# Fitting a minibinder to an ANTAR domain-containing protein

The binder covers a mostly helical surface of its target, where methionines, alanines and other nonpolar residues lie between charged side chains. The target is an ANTAR domain-containing protein from Dolichocephalovirinae, possibly just one domain of it. The binder has 83 residues and meets it with two helices.

Target sequence: MIEMTDEQREASELVATLRSQLRAAEGRVKSLSKAIGLRMLKAKGSSPMAVACLMATMGADLRSAISDEALLREVLRGAEAVNNDLWAPPHD

Starting binder: MTFAEKMFAKLDALSLIAIQILKHSGDKEKRKAMADYYEELTGALLREDKEKLSPEVRRQLRRIVRETLRELRRIERAHEAAA

Folding the sequences together gives this model.
């Protein structure tokens, strides 16, 4: 049986939640990258400017997904630091 | 937006997309095809619109392409090291 403070429990649960959200965000980036890549290759043969315009339009969603992943990663890093501190052995 | 600003945005998007595709594709032939297409596409864009861009802007756009190609090669080496 593990005894923990409410603060320790909340910190551990937040880390678990953020890890799950980060995995989902990583999945969204991978899915978008695959979809955009297929579209870019399928547009091969179109004029360079036409392909570039299409990619600029589609790139906005990818940029947003990457930004979301990066934010979650930074938030998770902070939550892990707090959690590690709360579970660390007493000073020395 | 000026034509130059629009071109920077387009190259930024192309670079972002190429980088992400290479990072997430486990298929070496698909990675090579995308890297080759990125280089072909960006080269054509800079050649076709040469007279619409100042020499300084063209230099900056070429730097973006060069830096991206370096990053794509780094990503490919990372895949090969993990294989």
């Amino acid at each position: 049986m593990i005894e923990m403070t409410d603060e320790q429990r909340e910190a551990s649960e937040l880390v678990a939640t953020l890890r799950s959200q980060l995995r989902a965000a990583e999945g969204r980036v991978k899915s978008l990258s695959k979809a955009i890549g297929l579209r870019m290759l399928k547009a091969k043969g179109s004029s360079p400017m036409a392909v570039a315009c299409l990619m600029a339009t589609m790139g906005a969603d990818l940029r947003s997904a990457i930004s979301d992943e990066a934010l979650l990663r930074e938030v998770l890093r902070g939550a892990e630091a707090v959690n590690n501190d709360l579970w660390a052995p007493p000073h020395d | 937006m000026t034509f130059a600003e629009k071109m920077f945005a387009k190259l930024d998007a192309l670079s972002l997309i190429a980088i992400q595709i290479l990072k997430h594709s486990g298929d070496k032939e698909k990675r090579k095809a995308m890297a080759d297409y990125y280089e072909e596409l960006t080269g054509a864009l800079l050649r076709e619109d040469k007279e619409k861009l100042s020499p300084e802007v063209r230099r900056q756009l070429r730097r973006i392409v060069r830096e991206t190609l370096r990053e794509l090669r780094r990503i490919e080496r990372a895949h090969e090291a993990a294989a």

Every structure and every verdict on binding here comes from calculation, not measurement. Each candidate makes one replacement in the current lead, initially the starting binder, and is compared with that lead.

## Candidate 1

What happens on changing tyrosine 37 to tryptophan, where the binder's second helix meets target Met40 and Lys44?

The candidate is predicted to bind far worse. No reliable bound arrangement emerges, perhaps because the larger ring fits poorly.

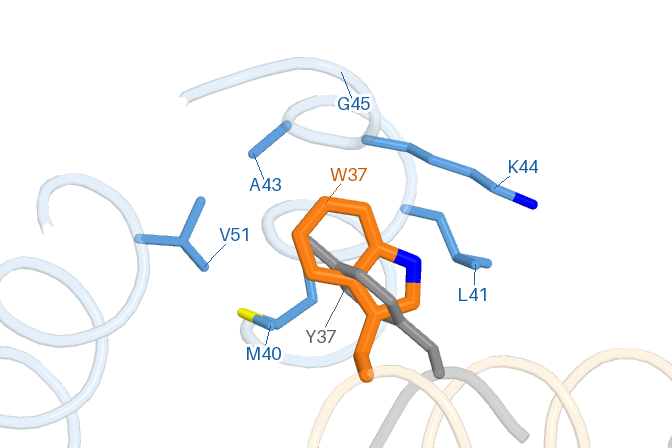
Tyrosine 37 (gray) to tryptophan (orange), with target residues including Met40 and Lys44 in blue. Here and below, any dashes link polar atoms that lie close in one sampled model; some don't hold up in repeat predictions, and the text doesn't count them.

## Candidate 2

Does changing leucine 11 to phenylalanine matter, given that this first-helix residue has no consistent target contact?

The predicted effect is positive, and this becomes the current lead. Phe11 also lacks steady contact with the target, so the contacts leave the gain unexplained.

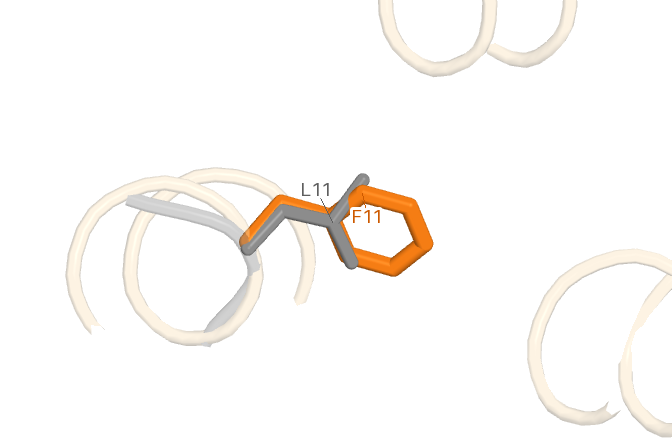
Leucine 11 to phenylalanine, with no target residue near enough to draw.

## Candidate 3

How does tyrosine 37 to alanine fare, removing the ring that rests on target Met40 and Lys44?

It is disfavored by the calculation. Ala37 only grazes target Met40 and Leu41. Binder Ala33 and Leu41 pick up contacts nearby, apparently too little to replace the ring.

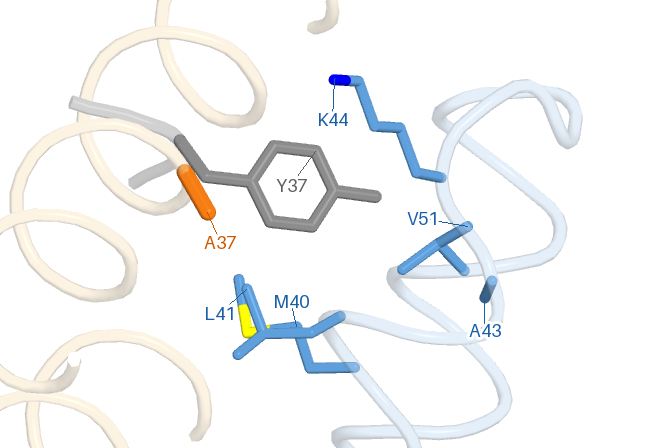
Tyrosine 37 to alanine, beside target Met40, Leu41 and Lys44.

## Candidate 4

In the binder's first helix, Ile17 lies against target Ile36, Met55 and Gly59. What follows from changing isoleucine 17 to methionine?

The predicted effect is strongly negative. Met17 keeps target Ile36 and Met55 but trades Gly59 for Met58. A flexible chain may fill this space less well than branched isoleucine.

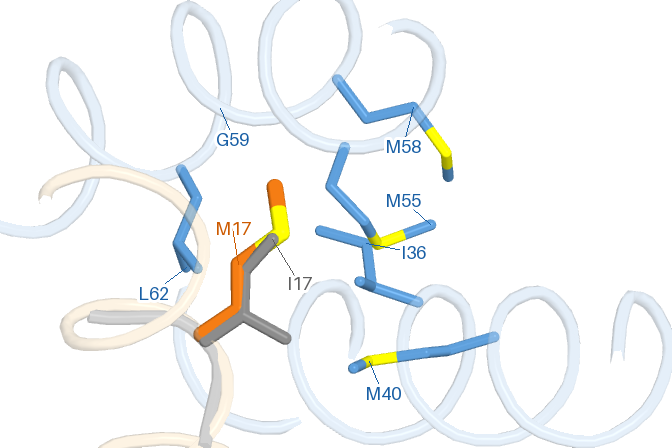
Isoleucine 17 to methionine, among target Ile36, Met55, Met58 and Gly59.

## Candidate 5

What about leucine 41 to serine, where the binder's second helix touches target Pro48 and Val51?

This is predicted to be highly deleterious, and the binder cannot be placed with confidence. Small, polar serine probably leaves a nonpolar patch uncovered.

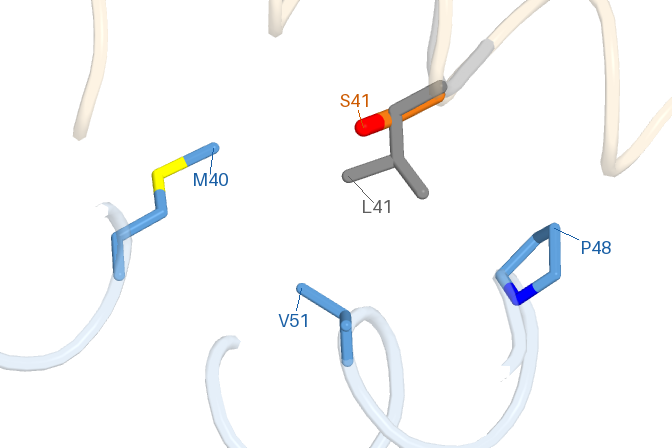
Leucine 41 to serine, overlaid on the earlier pose near target Met40, Pro48 and Val51.

## Candidate 6

How does the site formed by target Ile36, Met55 and Gly59 respond to changing isoleucine 17 to tryptophan?

The candidate is predicted to bind worse. Trp17 hydrogen-bonds to the backbone of target Ser33 and touches Ile36, Gly37, Met40 and Met55, while binder Asp12 gains a salt bridge to target Arg63. However, binder Ala13 loses target Ala56, and binder Leu16 and Gln20 lose target Leu62, suggesting that the bulky ring displaces its neighbors.

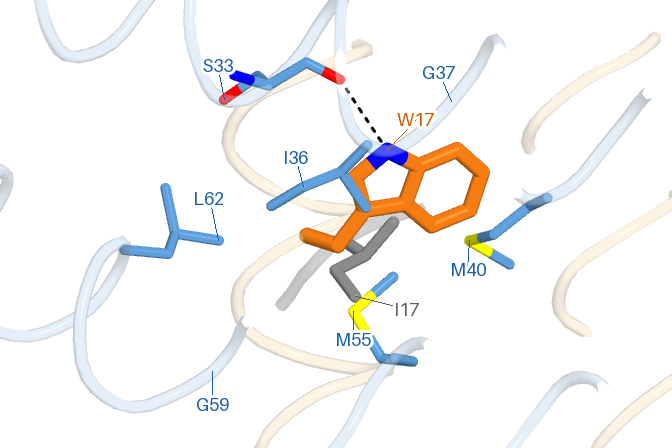
Isoleucine 17 to tryptophan, with target Ser33, Ile36 and Met55.

## Candidate 7

Binder Leu45, in the second helix, nestles against target Pro48, Met49 and Ala52. What does leucine 45 to proline do?

The calculation strongly disfavors it and finds no dependable complex. Proline lacks the backbone hydrogen that helical bonding needs, so it may distort the helix as well as remove leucine's packing.

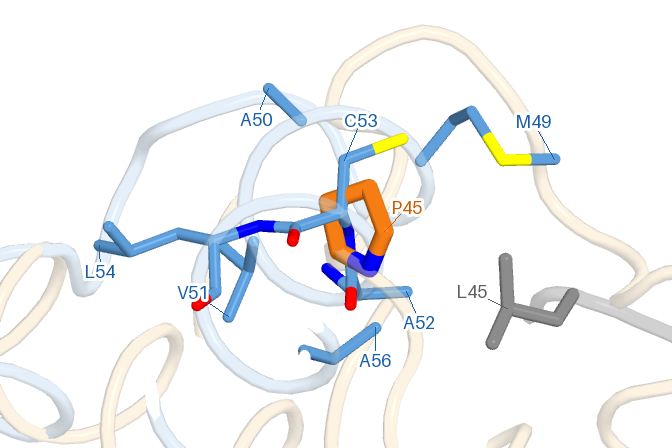
Leucine 45 to proline, overlaid on the earlier pose near target Met49 and Ala52.

## Candidate 8

Farther along that helix, binder Glu48 touches target Pro48. What is the effect of glutamate 48 to tryptophan?

It is predicted to be neutral and is not kept. Trp48 rests on target Met49 instead, and binder Ile17 loses target Gly59. This peripheral position seems tolerant.

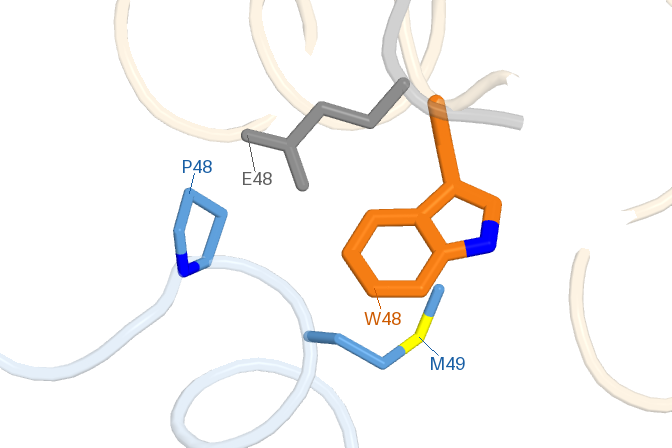
Glutamate 48 to tryptophan, beside target Pro48 and Met49.

## Candidate 9

What comes of tyrosine 37 to phenylalanine, which removes the hydroxyl from the ring lying on target Met40 and Lys44?

Binding is predicted to be far worse. Phe37 retains both partners and adds target Val51. The hydroxyl may matter, but the contacts do not show why, or why alanine costs less.

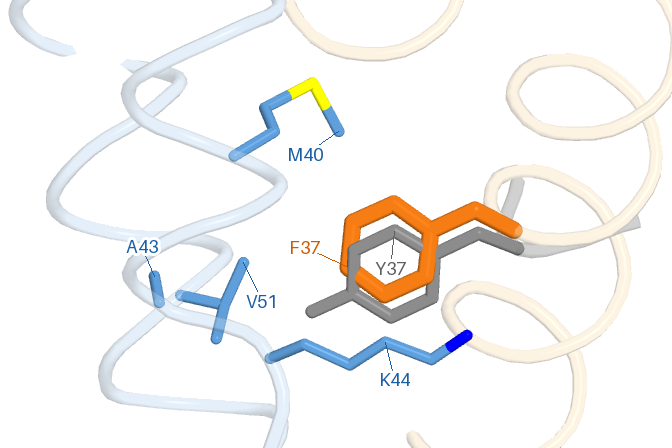
Tyrosine 37 to phenylalanine, with target Met40, Lys44 and Val51.

## Candidate 10

Does methionine 7 to isoleucine make a difference where the binder's first helix contacts target Met49?

The prediction is essentially unchanged, and the current lead keeps Met7. Ile7 only brushes target Met49, suggesting that this contact contributes little.

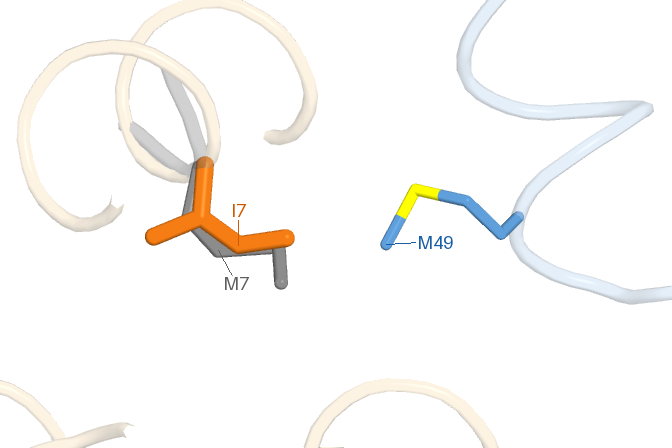
Methionine 7 to isoleucine, near target Met49.

## Candidate 11

How does leucine 45 to phenylalanine play out against leucine's partners, target Pro48, Met49 and Ala52?

The predicted effect is large and negative. Phe45 holds only target Pro48. Binder Lys10 also loses target Met49 and Cys53, and binder Ala13 loses target Ala56. Nonpolar character alone seems insufficient without leucine's shape.

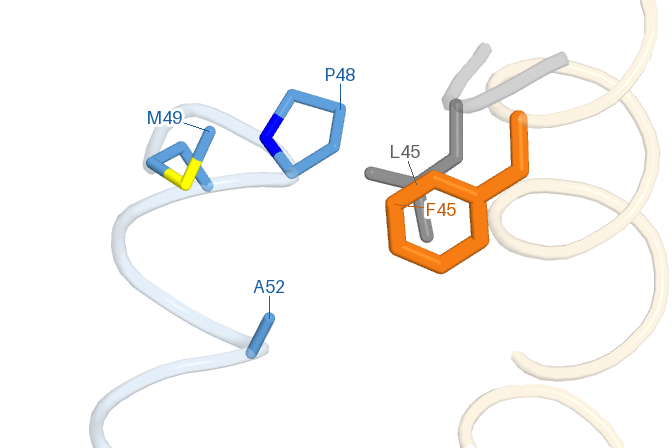
Leucine 45 to phenylalanine, facing target Pro48, Met49 and Ala52.

## Candidate 12

Binder Gln20 extends from the first helix over target Leu62 and Ile66. What results from glutamine 20 to histidine?

The replacement is predicted to be deleterious. His20 touches the same residues, so the contacts offer no clear reason.

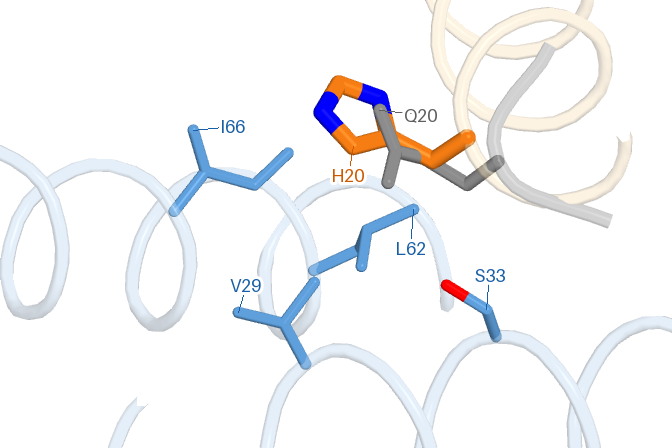
Glutamine 20 to histidine, beside target Leu62 and Ile66.

## Candidate 13

One turn later, binder His24 leans on target Lys30. How does histidine 24 to arginine compare?

It is predicted to bind worse. Arg24 touches target Val29 and Lys30 and forms a salt bridge with Glu69, while binder Ile17 loses target Gly59. The charge pair may not repay the cost of restraining a long side chain.

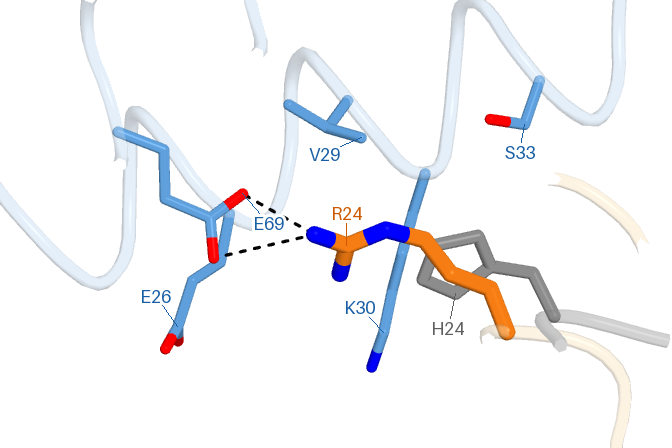
Histidine 24 to arginine, with target Val29, Lys30 and Glu69.

## Candidate 14

What does leucine 45 to glutamate mean for the contact with target Pro48, Met49 and Ala52?

It is heavily disfavored by the calculation. Glu45 scarcely reaches target Pro48, and binder Lys10 and Ala13 lose the same contacts as with Phe45. A charged group probably suits this nonpolar patch poorly.

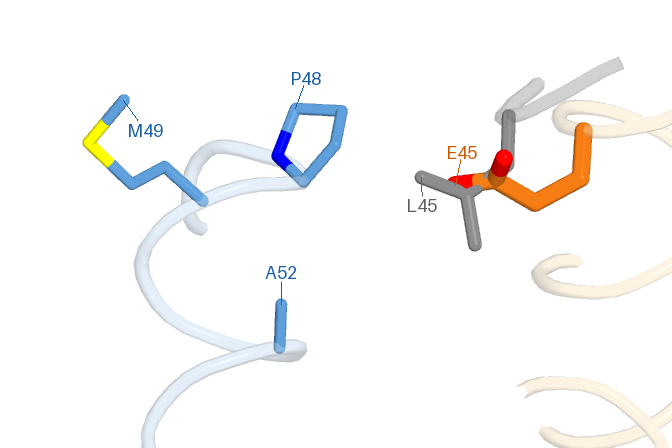
Leucine 45 to glutamate, facing target Pro48, Met49 and Ala52.

## Candidate 15

Binder Ile21, in the first helix, sits over target Gly37. What happens with isoleucine 21 to phenylalanine?

This candidate is predicted to bind far better and becomes the current lead. Phe21 spreads across target Lys34, Gly37, Leu38 and Leu41. Binder Leu14, His24 and Lys30 also gain contacts with target Met40, Ser33 and Leu38, respectively. Glycine has no side chain, so it likely leaves a hollow that the flat ring fills.

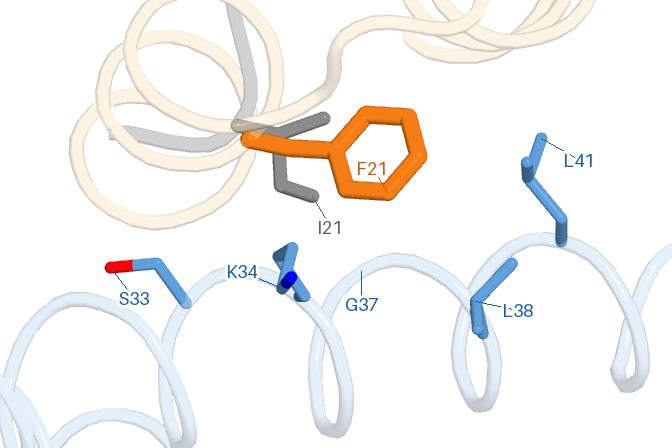
Isoleucine 21 to phenylalanine, with target Lys34, Gly37, Leu38 and Leu41.

## Candidate 16

With binder His24 now touching target Lys30 and Ser33, what does histidine 24 to asparagine do?

The predicted effect is neutral, so His24 stays. Asn24 keeps both partners and hydrogen-bonds to target Ser33, a bond that may merely replace one with water.

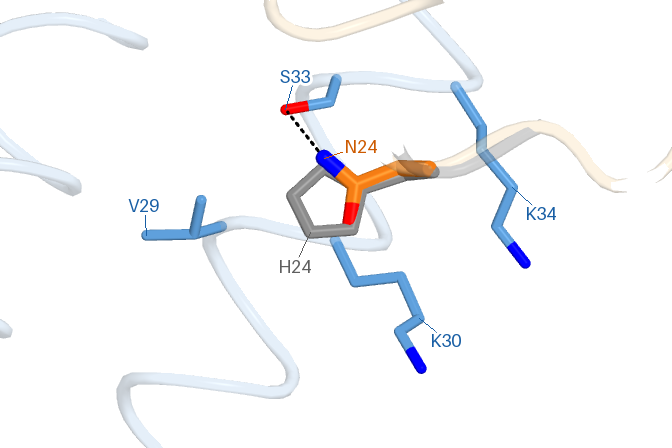
Histidine 24 to asparagine, beside target Lys30 and Ser33.

## Candidate 17

How does leucine 41 to tryptophan fare where the binder rests on target Pro48 and Val51?

The calculation disfavors it. Trp41 adds target Met40 and Ala43, and binder Tyr37 hydrogen-bonds to the backbone of target Ala43 and Lys44. Yet binder Glu40 loses its salt bridge to target Lys44. Accommodating the ring may cost more than the new contacts return.

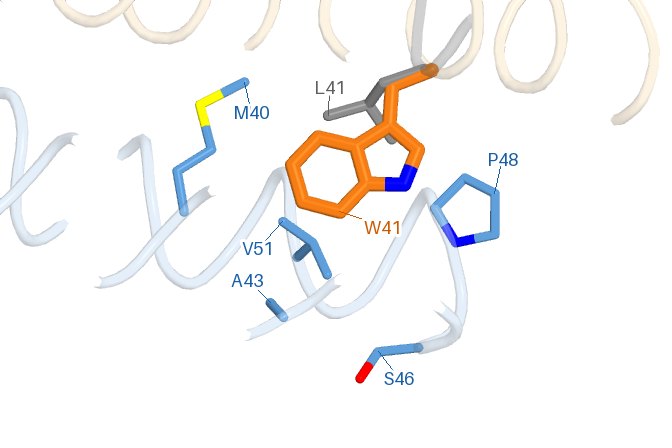
Leucine 41 to tryptophan, among target Met40, Ala43, Pro48 and Val51.

## What does this target want from a binder?

The best design is candidate 15, which carries leucine 11 to phenylalanine and isoleucine 21 to phenylalanine. It is predicted to bind far better than the start, with a confidently modelled interface.

Final binder: MTFAEKMFAKFDALSLIAIQFLKHSGDKEKRKAMADYYEELTGALLREDKEKLSPEVRRQLRRIVRETLRELRRIERAHEAAA

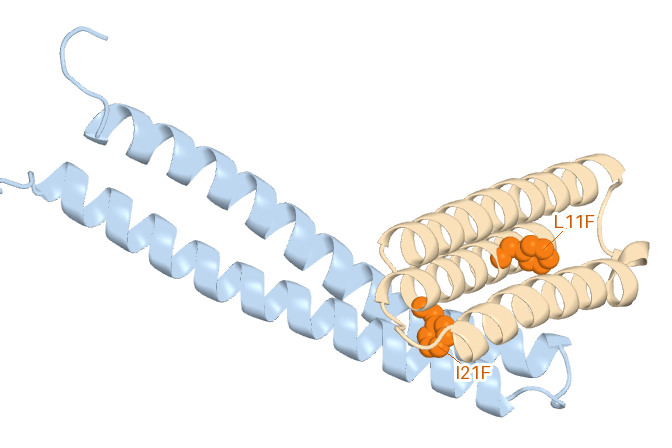
The final complex, with the target pale blue, the binder pale orange and the replaced side chains as orange spheres.

The predictions favor closely fitted, largely nonpolar packing. On the binder's first helix, that means phenylalanine at 21 over target Gly37, isoleucine at 17 against target Ile36 and Met55, and glutamine rather than histidine at 20. Binder Phe11 is also favored, without steady target contact. On the second helix, they favor tyrosine at 37 beside target Met40 and Lys44, and leucines at 41 and 45 around target Pro48.

Binder positions 7, 24 and 48 allow some variation, although arginine at 24 is disfavored. The predictions argue against tryptophan at 17, 37 or 41, methionine at 17, alanine or even phenylalanine at 37, serine at 41, and proline, glutamate or phenylalanine at 45. Matching this surface's shape appears to matter more than adding hydrogen bonds or salt bridges.